# Fitting an Antibody to a Helical Site on a TPR Protein

The site on this TPR domain-containing protein from *Trichomonas vaginalis* mixes aliphatic and aromatic side chains with amides, acids and lysines. An antibody Fv must cover the nonpolar patches without stranding the polar groups between them.

Target: MLLSDNIELCEKAIQIGFSSSFTSLSSSLQYVLIRLLCKANRLIDALQCIKMLLHKRPQYAEVWFTLGLIYTFGAQYDEALHAFQKSILFKPNLIEAWANIGTIFELKPEKGDAMQLYKKAMDVTKAQVYFRQKLELLESSIESKPVFVELNDTDYFITPGKEQEIEYLKKVPVIPQNLLTLI

Starting Fv: VH: QVQLPESGPRLVKPSETLSLTCSVSGESISSSRFYWTWIRQHPGKGLEWIGNIHYSGSTNYSPSLKTRLTISIDTSKNQFYLRLNSATAADTAVYYCARLPSDGKRDFILVYEVVVWGQGTTVTVSS VL: DIVMTQSPLSLPVTPGEPASISCRSSQSVLKDDSIDYLDWYLQKPGQSPQLLIYLVKVRFSGVPDRFSGSGSGTYFTLKISRVEAEDVGVYYCMQSLQYPYTFGQGTKVEIK

Backbone model:
Amino acid sequence: MLLSDNIELCEKAIQIGFSSSFTSLSSSLQYVLIRLLCKANRLIDALQCIKMLLHKRPQYAEVWFTLGLIYTFGAQYDEALHAFQKSILFKPNLIEAWANIGTIFELKPEKGDAMQLYKKAMDVTKAQVYFRQKLELLESSIESKPVFVELNDTDYFITPGKEQEIEYLKKVPVIPQNLLTLI
Amino acid sequence: QVQLPESGPRLVKPSETLSLTCSVSGESISSSRFYWTWIRQHPGKGLEWIGNIHYSGSTNYSPSLKTRLTISIDTSKNQFYLRLNSATAADTAVYYCARLPSDGKRDFILVYEVVVWGQGTTVTVSS
Amino acid sequence: DIVMTQSPLSLPVTPGEPASISCRSSQSVLKDDSIDYLDWYLQKPGQSPQLLIYLVKVRFSGVPDRFSGSGSGTYFTLKISRVEAEDVGVYYCMQSLQYPYTFGQGTKVEIK
Repeated sequence: MLLSDNIELCEKAIQIGFSSSFTSLSSSLQYVLIRLLCKANRLIDALQCIKMLLHKRPQYAEVWFTLGLIYTFGAQYDEALHAFQKSILFKPNLIEAWANIGTIFELKPEKGDAMQLYKKAMDVTKAQVYFRQKLELLESSIESKPVFVELNDTDYFITPGKEQEIEYLKKVPVIPQNLLTLI
Repeated sequence: QVQLPESGPRLVKPSETLSLTCSVSGESISSSRFYWTWIRQHPGKGLEWIGNIHYSGSTNYSPSLKTRLTISIDTSKNQFYLRLNSATAADTAVYYCARLPSDGKRDFILVYEVVVWGQGTTVTVSS
Repeated sequence: DIVMTQSPLSLPVTPGEPASISCRSSQSVLKDDSIDYLDWYLQKPGQSPQLLIYLVKVRFSGVPDRFSGSGSGTYFTLKISRVEAEDVGVYYCMQSLQYPYTFGQGTKVEIK
């Protein structure tokens, strides 16, 4: 199970992120590496890799989503909103991005923008139950703490075709930098 | 429910000024989020953007019409206007007004959802 | 001015079959390398244009999910997965990256 290998893959991802090997990876492997860096709490390294991947693939919705999440950790909600909105422009059915935009709007004093956003999300994503529940909570005046959601990674690592790329990532050679300086 | 009825003379003589009014109902014309736009469609042809105006008075004009074109706004009447001087037969068209988004909005998805077009008014330029 | 070129200009279709319309811009409509300012309109007979899809891929509220958009930079596609009788009319792409905003010539979709 790929989840049981996350610690080993996180350590490998850190090594690759500091090497020239990152730019030679496929875009999907670069995305996996970015997600592993985030799980390892290496957010500065993840941002550097995100910058490189978005230069190569500027319309990669999941990378914009991940950037948005990183901004929420620093309470940079304007930057997060911008990133999440790009994510839904490039992939309009990405439920988690709509949810997180709604969460940002719920942090504001006025509920109108959040309610309008959830109505549009219901129309676009077909995730009727989640967004209807959000609307009902806002209309009922019941206090709730909005939370940010992450992408569901389980299906990503199980999807056929990704197995070869994950196994390749484990095998990428990385020369430790301290050995290079001994010469 | 925002509506944008266009009004003005249906027949204009050559060399005279083509003047149209777009009356905005259901919402205030005073919003930084929108540009109030004129678009026309010549008989049997496609759409041509003419120009727009922001409620602040800032305008943008099609280069092909700029020398003859004035777009103005009266926020107290909730109206904006088209004036096209020195009309010719080439100005015969259906004229539409529209509410389109402006640049730089943080929630630009929501701004597009309030795009509205008028019903159009036919203006014929002939003697 | 950015010239928008649509293909085909006339598209006879059989109900239930897919349809595809292309739009090509003379220069990129991509702003800040991230967002393409490309919209699609449908003008049904006797009506004013109605917004169908904005910013390449986002369906305007009330637009059925059989309509989808794709593309980037200078080449864009509108697809109808299963054409219905009410889909007849003239389809226009429009760029709103820079003034003057410009439309394609239109694609007339008709039932065979």

All structures and changes in binding described here are computed, and none has been checked by experiment. Numbering is sequential along each chain. Binder residues are marked VH or VL, and unmarked residues belong to the target. Each candidate is built from and compared with the incumbent, the best design so far.

## 1. VL Y54E

VL Tyr54, a framework residue, only grazes Lys120. Following Y54E, the complex is predicted to be far less stable. No reliable binding pose emerges, even with an acid offered to the lysine. So faint a contact does not explain the loss, and the ring may instead support neighbouring loops.

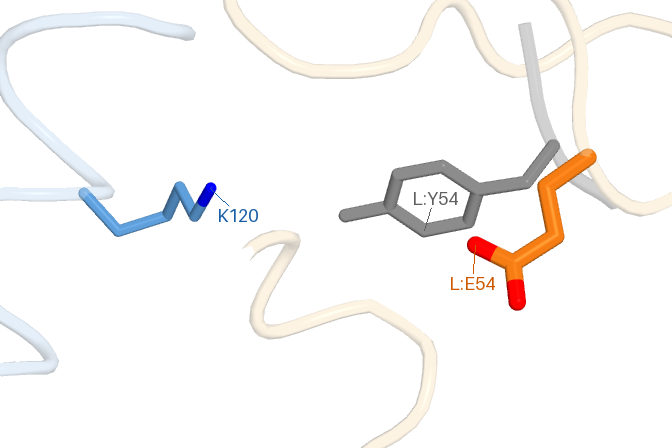
VL Y54E beside Lys120, with the old side chain gray, the new one orange and the target blue. These views use one predicted model apiece and draw its polar contacts as dashes; the description keeps to bonds found in a majority of the models.

## 2. VH I109E + VL S34G + VL I35V

VH Ile109 in CDR-H3 packs against Ile88, Leu89 and Trp98. In CDR-L1, VL Ser34 skims Pro58, Gln59, Trp64, Lys86 and Phe90, while VL Ile35 rests on Lys86 and Leu89. In this variant, predicted recognition is much poorer than in the incumbent. The Fv cannot be placed with confidence. Burying a carboxylate in a hydrophobic patch is a plausible cause, though no mutation is isolated.

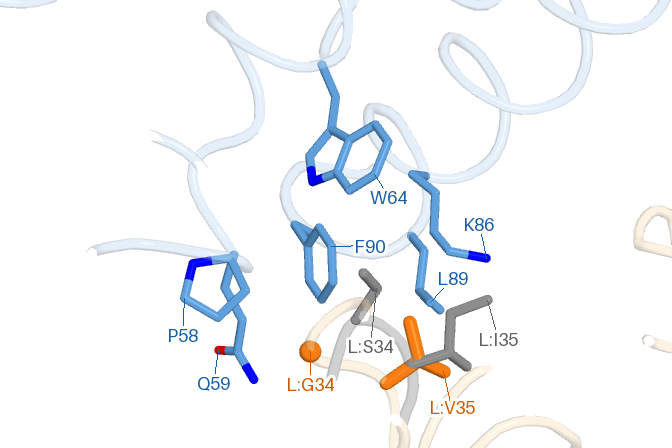
VL I35V and VL S34G with Pro58, Trp64, Lys86, Leu89 and Phe90.

## 3. VH F108N + VH L110I + VL Y54M

VH Phe108 covers Gln85 and Leu89 and forms a backbone hydrogen bond to Gln85. VH Leu110 meets Phe105 and Gln116, and VL Tyr54 brushes Lys120. Computed affinity after these mutations stands far below the incumbent's. The geometry is uncertain, and removing both rings or shifting the leucine's branch point could each spoil packing.

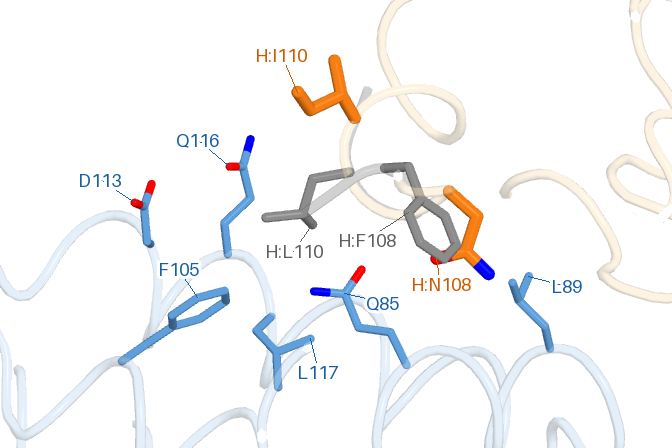
VH L110I and VH F108N, overlaid on the earlier pose, with Gln85, Leu89, Phe105 and Gln116.

## 4. VL I35Y

VL Ile35 lies against Lys86 and Leu89. As long as I35Y is included, the binder is expected to underperform the incumbent severely. No dependable pose is found, suggesting that a phenol ring is too bulky for this space.

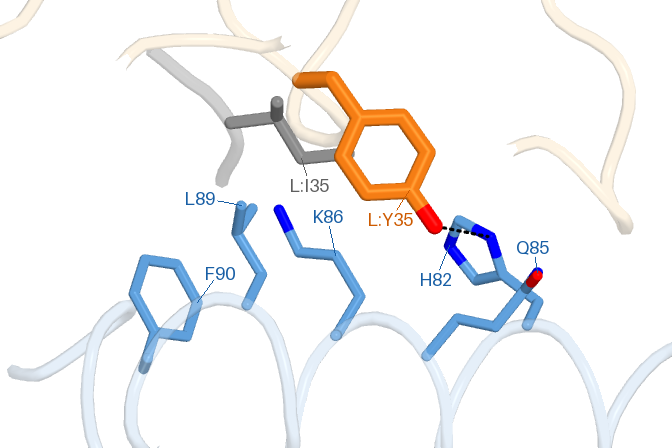
VL I35Y with Lys86, Leu89 and Phe90.

## 5. VL Y54D

Aspartate replaces VL Tyr54 at its glancing contact with Lys120. Following Y54D, the modelled complex is much less stable. The binding mode is again unresolved. Both acids fare badly alone, and methionine does so in combination, consistent with a structural role for the tyrosine.

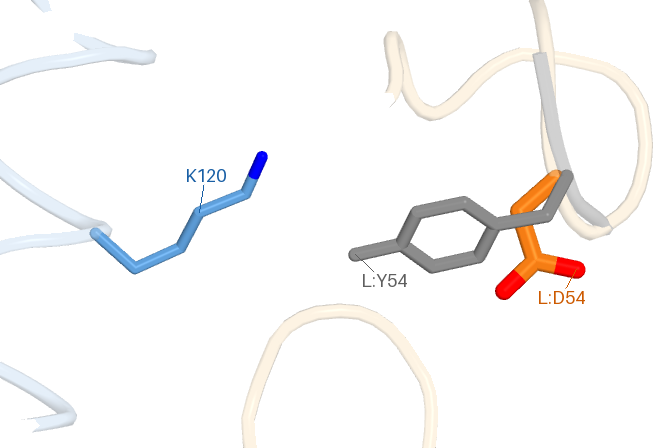
VL Y54D, overlaid on the earlier pose, beside Lys120.

## 6. VH F108I + VL D33Y + VL K57F

VH Phe108 packs against Gln85 and Leu89, and VL Asp33 has no lasting contact. VL Lys57 in CDR-L2 lies against Phe90 and hydrogen-bonds to its backbone. Predicted recognition by this variant is far poorer than the incumbent's. With no trustworthy pose, the cause is open, although losing the VH ring or the lysine's hydrogen-bond donor could contribute.

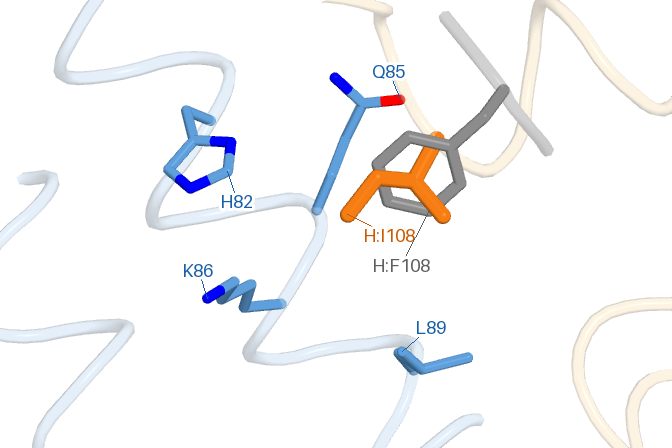
VH F108I with His82, Gln85, Lys86 and Leu89.

## 7. VL S34A

VL Ser34 lightly touches Pro58, Gln59, Trp64, Lys86 and Phe90. Predicted affinity after S34A stands above that of the incumbent, and the mutation is carried forward. The alanine packs against Pro58 and makes a backbone hydrogen bond to Gln59. This largely nonpolar corner probably suits a methyl better than a hydroxyl, which is costly to desolvate.

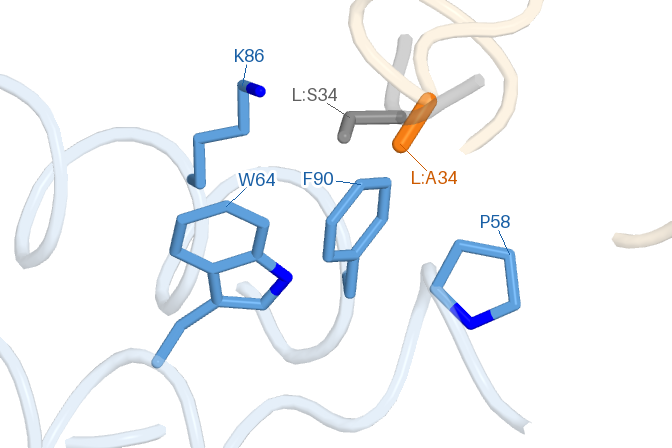
VL S34A with Pro58, Trp64, Lys86 and Phe90.

## 8. VH V114N + VL F60V

VH Val114 in CDR-H3 makes no steady contact, and VL Phe60 in CDR-L2 skims Lys120 and Asp123. With both mutations included, the binder is expected to outbind the incumbent by a wide margin, so both are kept.

VH Asn114 hydrogen-bonds to Gln116, while VL Val60 only grazes Lys120. Elsewhere, VH Asp107 gains packing with Leu81 and VH Phe108 with Lys86. The hydrogen bonds from VL Asp36 to Gln59 and from VL Lys57 to Phe90 disappear, as does VL Val58's contact with Leu89. Pairing the amides may help, but its share cannot be separated from that of VL F60V.

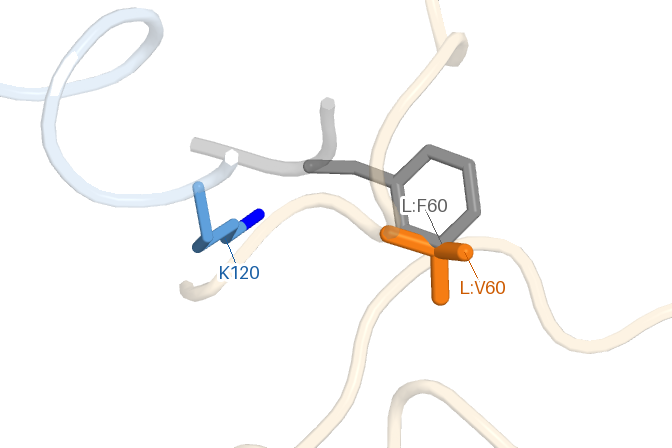
VL F60V beside Lys120.

## 9. VH R33K + VH N114E + VL L55V

VH Arg33 in CDR-H1 forms a salt bridge with Asp113, close to the like-charged Lys108. VH Asn114 bonds to Gln116, and VL Leu55 packs against Leu89. Following these mutations, the complex is predicted to be far less stable.

VH Lys33 holds no steady contact, and VH Glu114 sits near Asp113 without the bond to Gln116. VL Val55 still reaches Leu89, but VL Ala34 loses its bond to Gln59. Exchanging attraction for repulsion around Asp113 is a likely contributor.

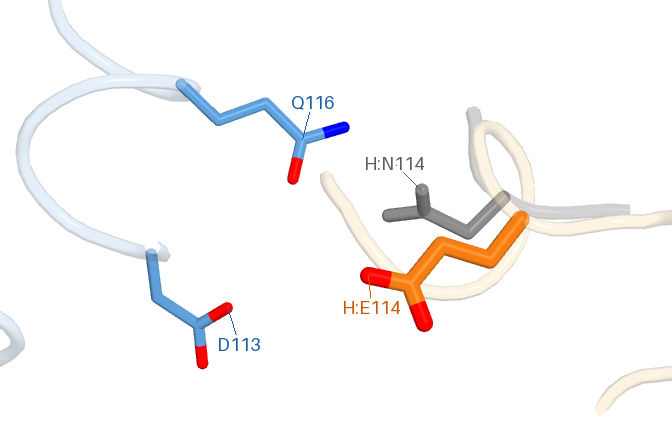
VH N114E with Asp113 and Gln116.

## 10. VH L110F + VH N114D

VH Leu110 now nestles among Phe105, Asp113, Gln116 and Leu117, and VH Asn114 bonds to Gln116. In this variant, computed recognition is much poorer than in the incumbent. No convincing arrangement emerges. The ring may crowd the leucine's niche, and the acid may repel Asp113.

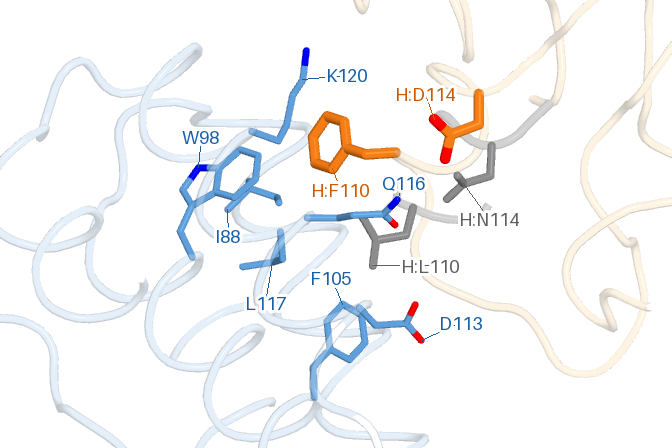
VH L110F and VH N114D with Phe105, Asp113, Gln116 and Leu117.

## 11. VH F108N + VH N114E

VH Phe108 spans Gln85, Lys86 and Leu89, while VH Asn114 pairs with Gln116. Predicted affinity after these mutations stands far below the incumbent's. The pose is unreliable. Lost aromatic packing and added negative charge are both plausible causes, but neither is tested alone.

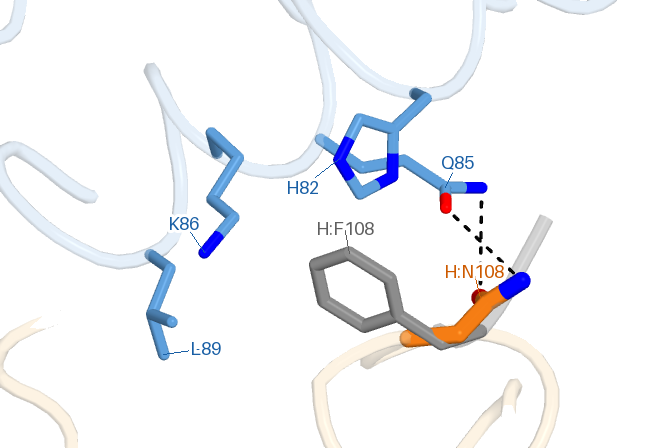
VH F108N with His82, Gln85, Lys86 and Leu89.

## 12. VH Y35S + VH V111A + VL A34V

VH Tyr35 and VH Val111 lack steady target contacts, whereas VL Ala34 touches Pro58 and bonds to Gln59. With these mutations included, the binder is expected to outbind the incumbent, and all three are retained.

The new VH residues also make no steady contact, while VL Val34 packs against Trp64, Lys86 and Phe90. VH Phe108 trades Lys86 for His82, VH Leu110 leaves Leu117, and VL Asp33 loses a backbone bond to Lys86. Valine may fill the aromatic corner better, although indirect effects of the VH mutations remain possible.

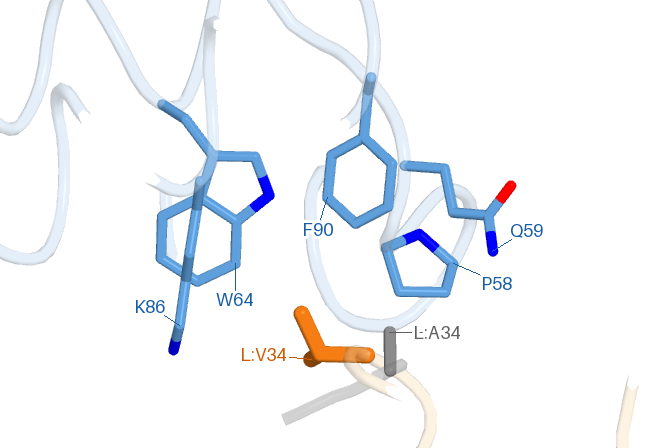
VL A34V with Pro58, Trp64, Lys86 and Phe90.

## 13. VH R33Q + VH R106H

VH Arg33 forms its salt bridge with Asp113. VH Arg106 forms another with Glu79, lies along Asp78 and His82, and bonds through its backbone to Gln85. Following these mutations, the modelled complex is less stable.

VH Gln33 scarcely reaches Asp113. VH His106 keeps the Gln85 bond, packs against Asp78 and hydrogen-bonds to that residue's backbone. Both salt bridges are gone, and these neutral contacts apparently fail to compensate.

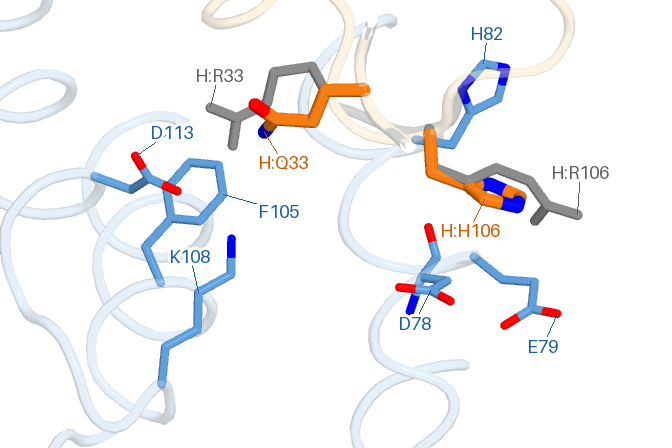
VH R106H and VH R33Q with Asp78, Glu79, His82 and Asp113.

## 14. VH I109Y + VH E113S

VH Ile109 packs against Gln85, Ile88 and Trp98, with a backbone bond to Gln85. VH Glu113 forms a salt bridge with Lys120. In this variant, predicted recognition is far poorer than in the incumbent. The Fv's position is uncertain. Tyrosine may overfill the patch, and serine cannot supply the charge pair.

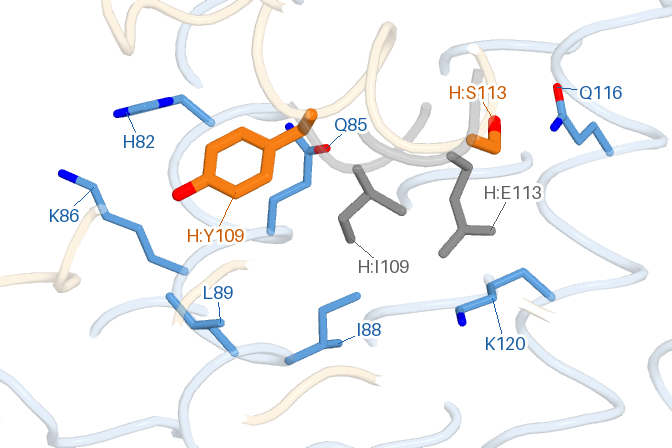
VH I109Y and VH E113S, overlaid on the earlier pose, with Gln85, Ile88 and Lys120.

## 15. VL V34I

VL Val34 sits against Trp64, Lys86 and Phe90. Computed affinity after V34I stands about level with that of the incumbent, which stays in place. Isoleucine keeps those contacts and adds a backbone bond to Gln59. The extra carbon seems tolerated without evident benefit.

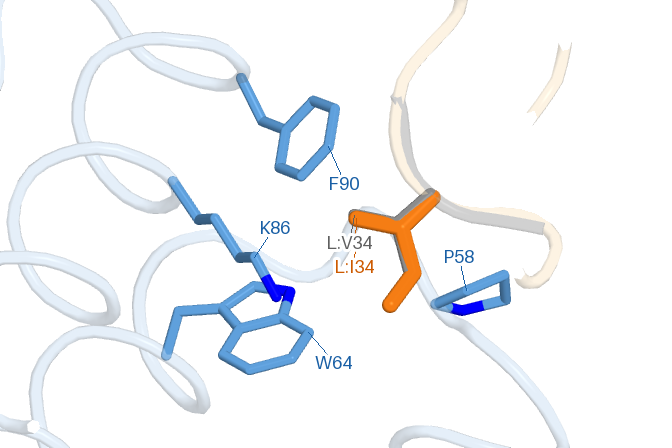
VL V34I with Trp64, Lys86 and Phe90.

## 16. VH I109F + VH L110W + VH N114G

VH Ile109 contacts Gln85, Ile88 and Trp98, VH Leu110 contacts Phe105, Asp113 and Gln116, and VH Asn114 bonds to Gln116. As long as these mutations are included, the binder is expected to underperform the incumbent greatly. No credible pose results. Adjacent large rings may not fit, and glycine removes the amide.

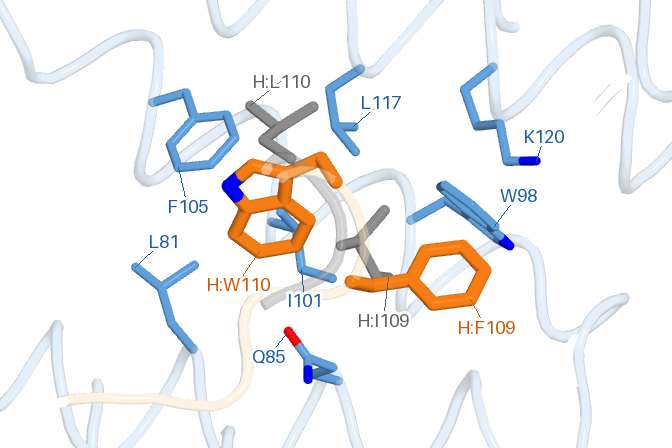
VH I109F and VH L110W with Gln85, Trp98, Phe105 and Leu117.

## What the target asks of a binder

Candidate 12 is the best overall, with a confidently modelled interface and far better predicted binding than the starting Fv. It carries VH Y35S + VH V111A + VH V114N + VL S34V + VL F60V.

Final Fv: VH: QVQLPESGPRLVKPSETLSLTCSVSGESISSSRFSWTWIRQHPGKGLEWIGNIHYSGSTNYSPSLKTRLTISIDTSKNQFYLRLNSATAADTAVYYCARLPSDGKRDFILAYENVVWGQGTTVTVSS VL: DIVMTQSPLSLPVTPGEPASISCRSSQSVLKDDVIDYLDWYLQKPGQSPQLLIYLVKVRVSGVPDRFSGSGSGTYFTLKISRVEAEDVGVYYCMQSLQYPYTFGQGTKVEIK

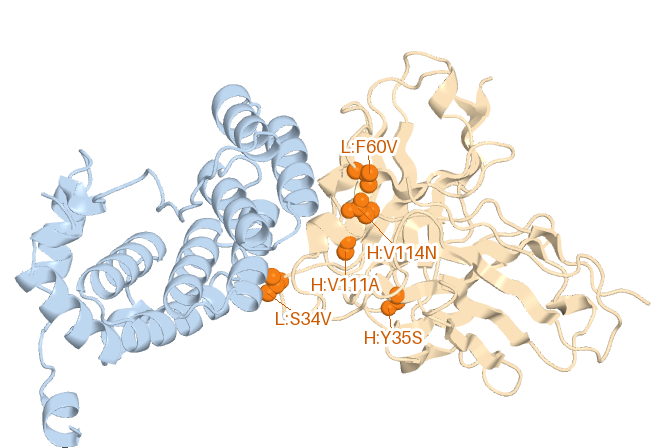
The final complex, with the target pale blue, the binder pale orange and side chains that differ from the start as orange spheres.

The predictions favor a closely fitted nonpolar core: VH Phe108 over His82 and Gln85, VH Ile109 against Ile88 and Trp98, VH Leu110 against Phe105, and VL Ile35 and VL Leu55 against Leu89. VL position 34 suits an aliphatic residue, with alanine preferred to serine, and valine and isoleucine about equal.

Around this core, they favor VH Arg33 facing Asp113, VH Arg106 facing Glu79, VH Glu113 facing Lys120, and a neutral amide at VH position 114 for Gln116. Most of these preferences are inferred from combined mutations.

Single mutations argue most directly against acids in place of VL Tyr54 and tyrosine in place of VL Ile35. More tentatively, the predictions discourage removing the ring of VH Phe108, placing aromatics at VH positions 109 and 110, and introducing acids at VH positions 109 and 114.